Nanobody against a YlxR family protein: what each mutation did at the interface

The target is a YlxR family protein from Geodermatophilaceae, and the binder is a nanobody. The site is awkward chemically: a helical surface mixing small and greasy side chains with acidic ones, beside a loop rich in histidine, proline, serine and threonine. A binder has to cover the greasy parts closely while giving the polar groups something to pair with. Structures and changes in binding alike were predicted by computer, not measured.

Target sequence: MLSDGVPHARTAAAGEEGSRVNPRTCIGCRRTADASELIRIVVDAADPGLVRVDLRRRLPGRGAHLHPTATCLEAATRKRAFVRALRTGSPVRTAEVERYVAEAHSSPTSNRDPIGDGSR

Starting nanobody: QVQLAESGGGLVQAGGSLRLSCAASGRIPSNYYMGWFRQAPGKERDFVAGIFWSLGSTYYADSVKGRFTITRDNYKNTLYLQMDSLKPEDTAVYYCKGGSDSGGNPRPAGVWGQGTLVTVSS

Backbone model:
């Protein structure tokens, strides 16, 4: 049953966790990702039902994180994850988040789009 | 996988109306964002209108707000673009695009239709 012989010293090269970026969990898909791949969202300071996109990560309050994708937006909406993660007492209005995600999907650029990597 | 086919293009006089259809083959995932784009001769392809398939929220380019309406029919698996008050500058090939992402992909992979020509004469 035992495989003999060769030490697996290469498996000991896992010392990079302290130098990694700030991991965050997406409230839509529940997977951990680099903070740079997610948007931070918060409840507006003056309107407890309004969800804001915090691109510069400077807005005060409890934040949550989301992949800016239709998949994660739809999942978070269906699961009521905005209300739960942000602890708001008001009906949640996510139009700003939706607009941000819609803008990302509205680019004509995708894998092999006819426009390619430049304006032509 | 989903395949898209546009129809409903044609020649119309300024001020007229057309309705474009985009029939999807196969089941459209709940996380799809679908939309209409257009490309005039010698110009880049531009966003026209989009809809989150499951949520129903819609978005429009400024140049078409109030004149164009995007809708979907989940039973028929079809996306529509109602175009009213058409202007000569609306002349273009109109493309349907749909796609979901894989979660964590900031740019969605997409499927395009072949396009349908709309010509608006003065």
């Amino acid at each position: 049953m035992l495989s003999d012989g060769v030490p697996h010293a290469r498996t000991a090269a896992a010392g990079e966790e302290g130098s990694r970026v700030n991991p965050r969990t997406c409230i839509g898909c529940r997977r951990t990702a680099d903070a740079s791949e997610l948007i931070r969202i918060v409840v507006d300071a003056a309107d407890p039902g309004l969800v804001r996109v915090d691109l510069r990560r400077r807005l005060p309050g409890r934040g949550a994180h989301l992949h800016p994708t239709a998949t994660c937006l739809e999942a978070a909406t269906r699961k009521r994850a905005f209300v739960r993660a942000l602890r708001t007492g008001s009906p949640v209005r996510t139009a700003e988040v939706e607009r941000y995600v819609a803008e990302a999907h509205s680019s004509p650029t995708s894998n092999r789009d006819p426009i390619g990597d430049g304006s032509r | 996988q989903v395949q898209l086919a546009e129809s409903g293009g044609g020649l119309v006089q300024a001020g007229g109306s057309l309705r474009l259809s985009c029939a999807a083959s196969g089941r459209i995932p709940s996380n799809y964002y679908m939309g209409w784009f257009r490309q005039a001769p010698g110009k880049e392809r531009d966003f026209v209108a989009g809809i989150f398939w499951s949520l129903g929220s819609t978005y429009y380019a400024d140049s078409v707000k109030g004149r164009f309406t995007i809708t979907r029919d989940n039973y028929k698996n079809t996306l529509y673009l109602q175009m009213d008050s058409l202007k000569p500058e609306d002349t273009a090939v109109y493309y349907c695009k749909g796609g979901s992402d894989s979660g964590g992909n900031p740019r969605p992979a997409g499927v395009w239709g072949q396009g349908t020509l709309v010509t608006v004469s003065s």

Both chains are numbered sequentially from the first residue shown. In the starting model, the binder's CDR1 placed Asn31 on the target's Thr71 and Tyr33 against Ala102 and His105. From CDR2, Phe52 and Leu55 covered the greasy helix face around Leu73, while Ser54 and Ser57 hydrogen-bonded to Glu74 and Glu98. In CDR3, Asp101 bonded with Ala70, Thr71 and His105, and Pro108 lay against His105. Each design below was compared with the working design, meaning the best one so far.

The first design carried G103Y/P108I, both in CDR3. The predicted effect was close to nil, and the working design stayed as it was. Gly103 had only grazed the target's Thr71 and Cys72, and Tyr103 made slight contact with His67 instead. Ile108 lost the proline's packing on His105. The binder also shifted, costing Asp101 its packing on Thr69 and its bond to the backbone of Ala70. Possibly the new tyrosine offset some of these losses, but the pair can't show that.

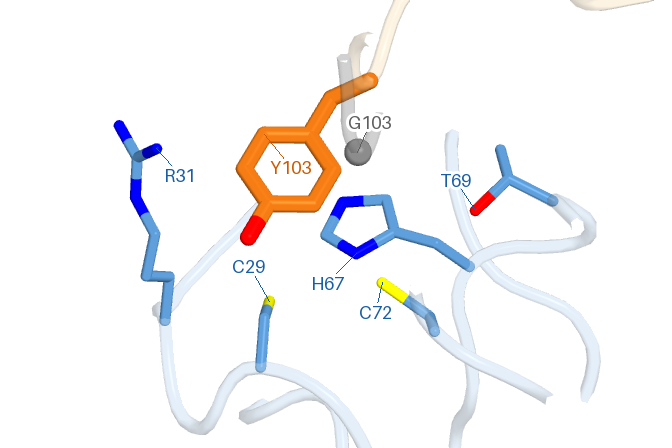
G103Y in CDR3, with the target's Cys29, Arg31, His67, Thr69 and Cys72; old side chain gray, new one orange, target residues blue. Each close-up shows one of several predicted models, with close polar atoms joined by dashes; the text follows the consensus of the predictions, so the two can differ.

Next came P108I alone. It was computed to be unfavorable, so Pro108 stayed. The proline had packed on the target's His105, and the model could not place the isoleucine reliably. The likely cost was that histidine contact, which the branched, greasy replacement did not visibly restore.

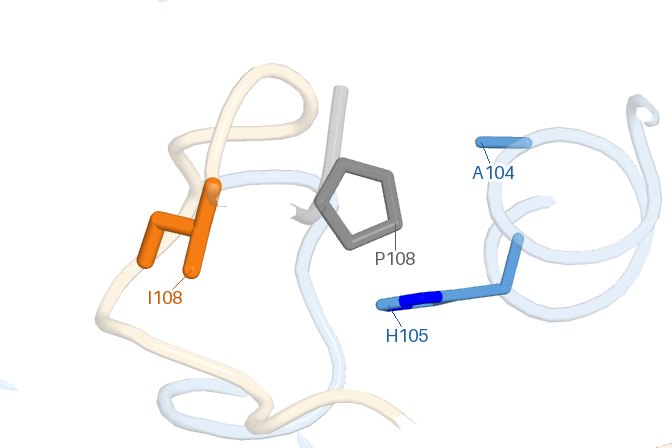
P108I laid onto the earlier design's pose, with the target's Ala104 and His105.

K97Y, also in CDR3, came out level with the working design in the prediction and was not carried forward. Lys97 had hydrogen-bonded to the backbone of the target's Ser107. Tyr97 gave that up for a light touch on His105, and the binder's Phe37 lost its packing on Ser107. The lysine's bond was probably worth little overall.

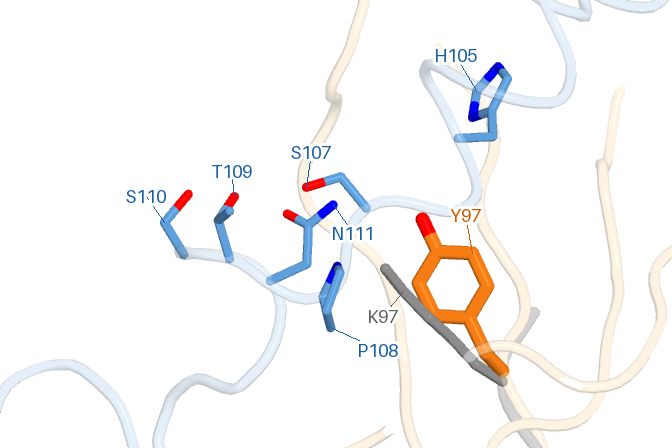
K97Y, with the target's His105, Ser107, Pro108, Thr109, Ser110 and Asn111.

The fourth design combined S57H in CDR2 with D101H in CDR3. It scored far below the working design in the prediction, and both mutations were dropped. Ser57 had bonded to the target's Glu98, while Asp101 had held Ala70, Thr71 and His105 through several hydrogen bonds. Neither histidine had a dependable modelled position. Losing the compact, acidic Asp101 may have hurt most, but the two changes were not separated.

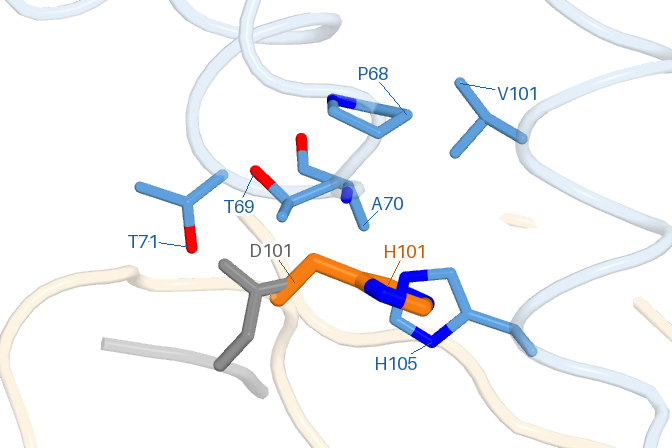
D101H laid onto the earlier design's pose, with the target's Pro68, Thr69, Ala70, Thr71, Val101 and His105.

N31R in CDR1 was then tried, and the modelled interaction got weaker, so Asn31 was kept. The asparagine had both packed on and hydrogen-bonded to the target's Thr71. No trustworthy placement emerged for the arginine. Its much longer side chain probably does not suit a contact made by a short one.

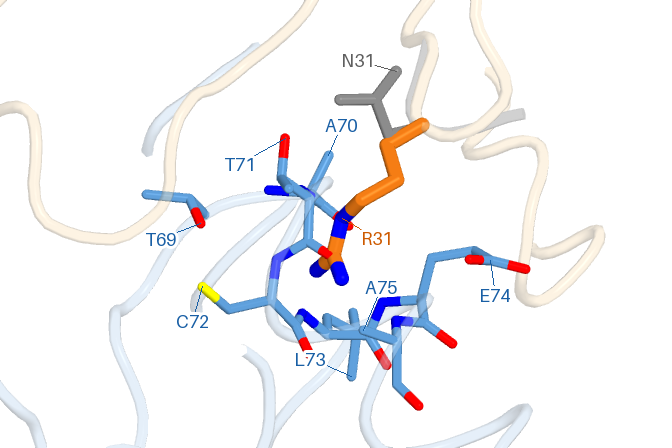
N31R laid onto the earlier design's pose, with the target's Thr69, Ala70, Thr71, Cys72, Leu73, Glu74 and Ala75.

Y33R, two positions along in CDR1, came out behind in the prediction, and Tyr33 remained. The tyrosine had lain against the target's Ala102 and His105 and bonded to Ser106. The arginine's position was uncertain in the model. It has length and charge but no aromatic ring, which may be what this mostly uncharged patch misses.

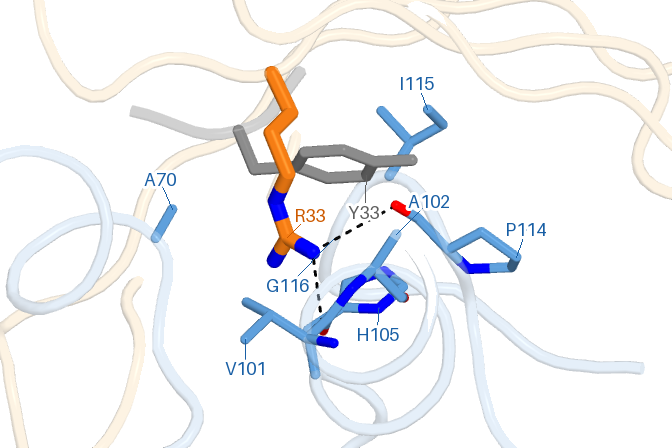
Y33R, with the target's Ala70, Val101, Ala102, His105, Pro114, Ile115 and Gly116.

The seventh design paired S54H in CDR2 with G103A in CDR3. It scored far above the working design in the prediction, so both mutations were carried forward. Ser54 had bonded to the target's Glu74; His54 kept that bond and added packing on the same residue. Ala103 packed on His67, where glycine had only brushed Thr71 and Cys72. The pose shifted, and the binder's Arg107 now packed on Ala104. Either change could have supplied the gain, since they were made together.

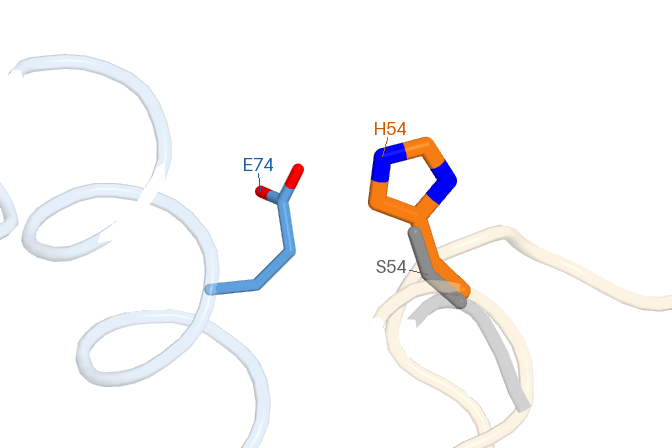
S54H in CDR2, with the target's Glu74.

G99P/R107H followed, both in CDR3. The predicted effect was negative, and neither was kept. Gly99 had only skimmed the target's His105, and Pro99 had no lasting contact. His107 left Ala104 for His67. The shifted binder gained contacts with Glu74 through Asn31, Tyr32 and Phe52, but Asn31 lost its bond to Thr71 and His54 its bond to Glu74. Rigid proline in place of flexible glycine may have disturbed the loop, though the pair leaves that open.

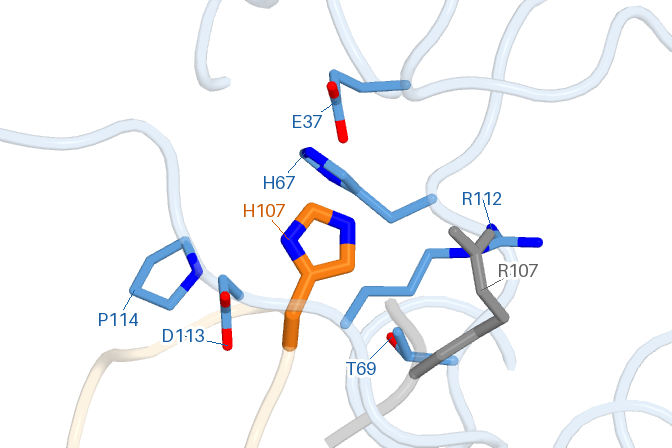
R107H, with the old binder laid onto the new pose and the target's Glu37, His67, Thr69, Arg112, Asp113 and Pro114.

P108I was then tested again, now with His54 and Ala103 present. It was computed to be far less favorable than the working design, so Pro108 stayed. Packing on the target's His105 disappeared, and Ile108 found no stable partner. The pose moved too: Asn31 lost its bond to Thr71, His54 its bond to Glu74, and Asp101 its backbone bond to Thr71. The proline's shape probably helps keep the loop in place.

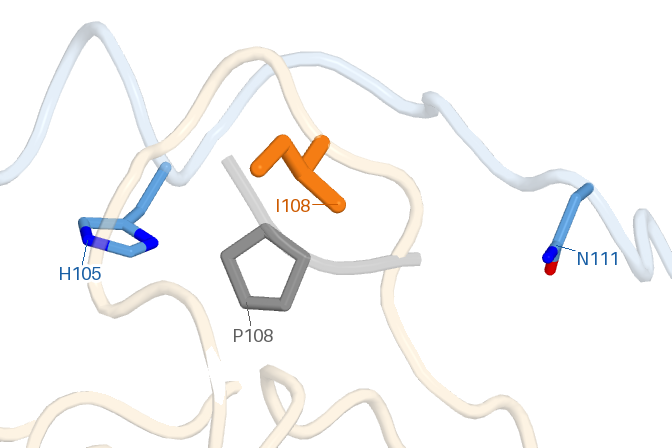
P108I in the updated design, with the target's His105 and Asn111.

A103G/R107P, again in CDR3, came next. The modelled interaction got much weaker, and both were rejected. Gly103 gave up the alanine's packing on the target's His67 for faint contact with Thr69, Thr71 and Cys72, and Pro107 lost the arginine's packing on Ala104. Pro108 also came away from His105. Two side chains' worth of contact had gone, a plausible cause, but their shares are unknown.

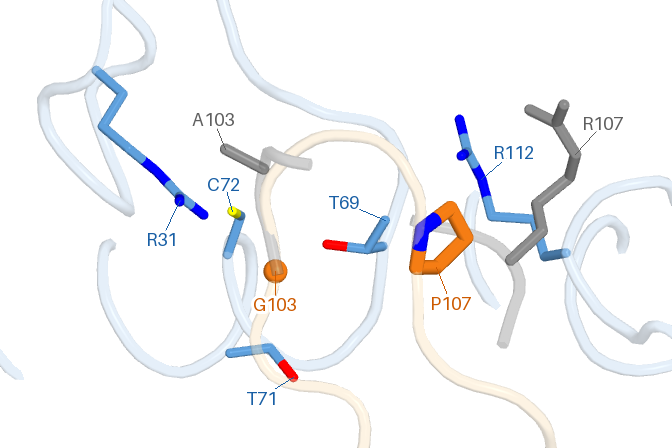
R107P and A103G, with the old binder laid onto the new pose and the target's Arg31, Thr69, Thr71, Cys72 and Arg112.

Y33N/D101Y changed CDR1 and CDR3 together. It came out far behind in the prediction, and the working design was unchanged. Tyr33 had covered the target's Ala102 and His105, and Asp101 had bonded to Ala70, Thr71 and His105. Neither replacement could be positioned with confidence. The swap removed a ring from one spot and a negative charge from the other, and either loss might account for the result.

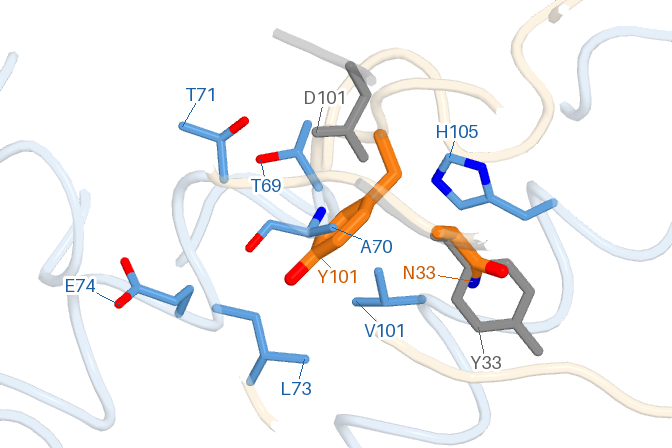
D101Y and Y33N laid onto the earlier design's pose, with the target's Thr69, Ala70, Thr71, Leu73, Glu74, Val101 and His105.

N31Q/L55S altered CDR1 and CDR2. The predicted effect was strongly negative, so Asn31 and Leu55 were retained. Asn31 had bonded to the target's Thr71, and Leu55 had packed on Leu73, Glu74 and Thr77. The model was unsure of both new side chains. Serine is too small and polar to replace leucine's greasy cover, a likely part of the loss, though glutamine's extra length may also have counted.

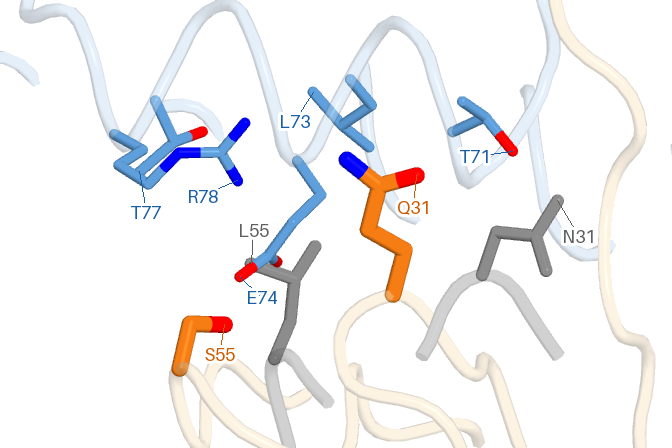
N31Q and L55S, with the target's Leu73, Thr71, Glu74, Thr77 and Arg78.

Y33H tested position 33 by itself. It scored far below the working design in the prediction, and Tyr33 stayed. His33 still packed on the target's His105 but lost Ala102. Histidine keeps an aromatic ring, but a smaller one, so the tyrosine's reach seems to matter as well as its aromaticity.

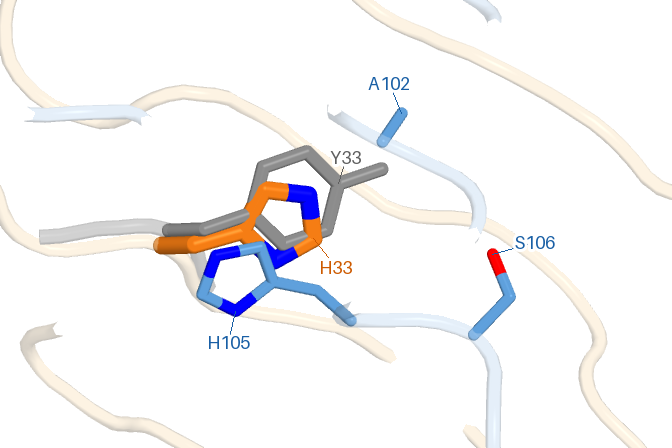
Y33H, with the target's Ala102, His105 and Ser106.

L55D/S102A was the next pair, from CDR2 and CDR3. It was computed to be highly unfavorable, and neither mutation was adopted. Leu55 had packed on the target's Leu73, Glu74 and Thr77, whereas Ser102 had only grazed Thr69. Neither new side chain settled into a reliable position. Aspartate puts a negative charge near Glu74 where a greasy group had been, which probably explains much of the drop.

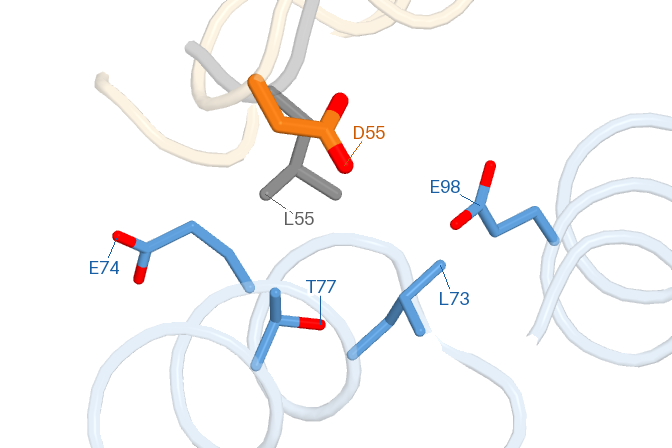
L55D laid onto the earlier design's pose, with the target's Leu73, Glu74, Thr77 and Glu98.

H54S returned position 54 in CDR2 to its original serine. The design came out ahead in the prediction and became the working design. The contacts do not explain why: His54 had bonded to and packed on the target's Glu74, while Ser54 merely grazed it, and Leu55 lost its packing on Glu74. Perhaps holding the bulkier histidine there carried a cost that a contact list does not show.

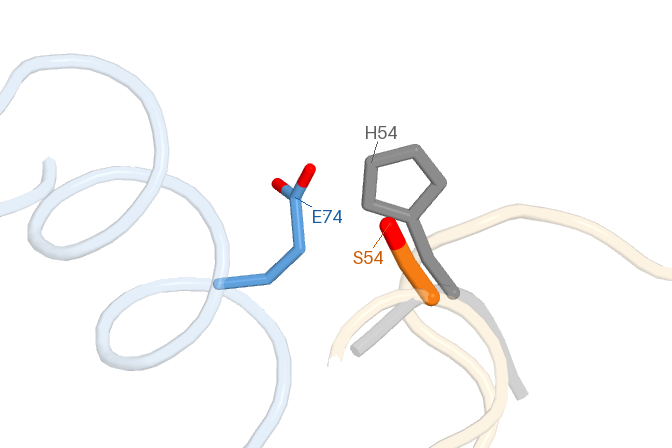
H54S, with the target's Glu74.

The last design carried Y33L in CDR1 and G99K in CDR3. The modelled interaction got far weaker, and both were discarded. Leu33 packed on the target's Ala70 and His105 but not Ala102, while Lys99 gained packing on His105. The pose shifted: Tyr59 left Arg99, Asp101 lost its side-chain bond to Thr71, and Pro108 left His105. Leucine is greasy but lacks a ring, a possible reason, though Lys99 may share the blame.

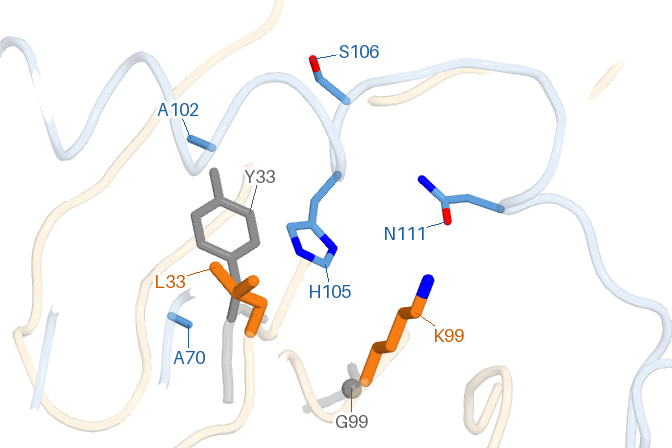
Y33L and G99K, with the target's Ala70, Ala102, His105, Ser106 and Asn111.

The best design overall was therefore the one made by H54S. With serine back at 54, it differs from the starting nanobody only by G103A, and it is predicted to bind far better. That comparison credits the gain to Ala103.

Final nanobody: QVQLAESGGGLVQAGGSLRLSCAASGRIPSNYYMGWFRQAPGKERDFVAGIFWSLGSTYYADSVKGRFTITRDNYKNTLYLQMDSLKPEDTAVYYCKGGSDSAGNPRPAGVWGQGTLVTVSS

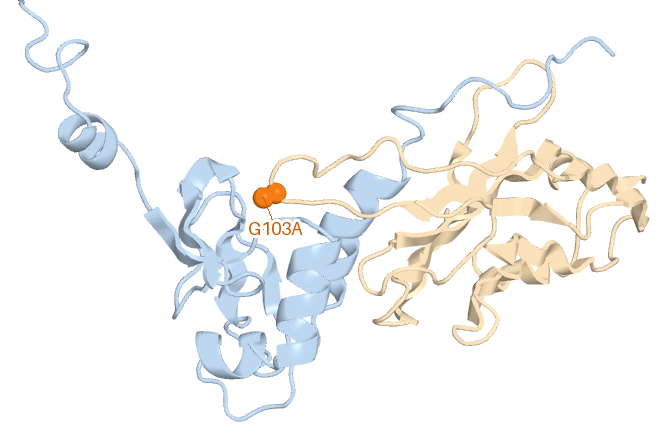
The whole final complex, target pale blue and binder pale orange, with the side chain that differs from the start, Ala103, as orange spheres.

For this target, the predictions favor a binder that keeps tyrosine at 33, where arginine, histidine and, in pairs, asparagine and leucine all fell behind. The spot appears to want a full-sized aromatic ring over Ala102 and His105. Position 55 needs a greasy side chain against Leu73 and Thr77; serine and aspartate both failed there, though each had a partner mutation. Position 31 suits a short polar side chain that can bond to Thr71, with arginine worse alone and glutamine worse in a pair. Asp101 looks like the polar anchor of CDR3, holding Ala70, Thr71 and His105, but its replacements were never tested alone.

At 103, a small alanine against His67 is favored over glycine; tyrosine there was tried only alongside P108I. Proline is favored at 108, where isoleucine alone lost out twice. Serine is preferred to histidine at 54, even with fewer visible contacts, while position 97 seems tolerant. Phe52 also covers the greasy helix face, but was never varied. The things to avoid are polar or acidic groups at 55, long side chains at 31, and anything but tyrosine at 33. Changes at 99 and 107 deserve caution too, since every design carrying one lost ground, always with a second mutation present.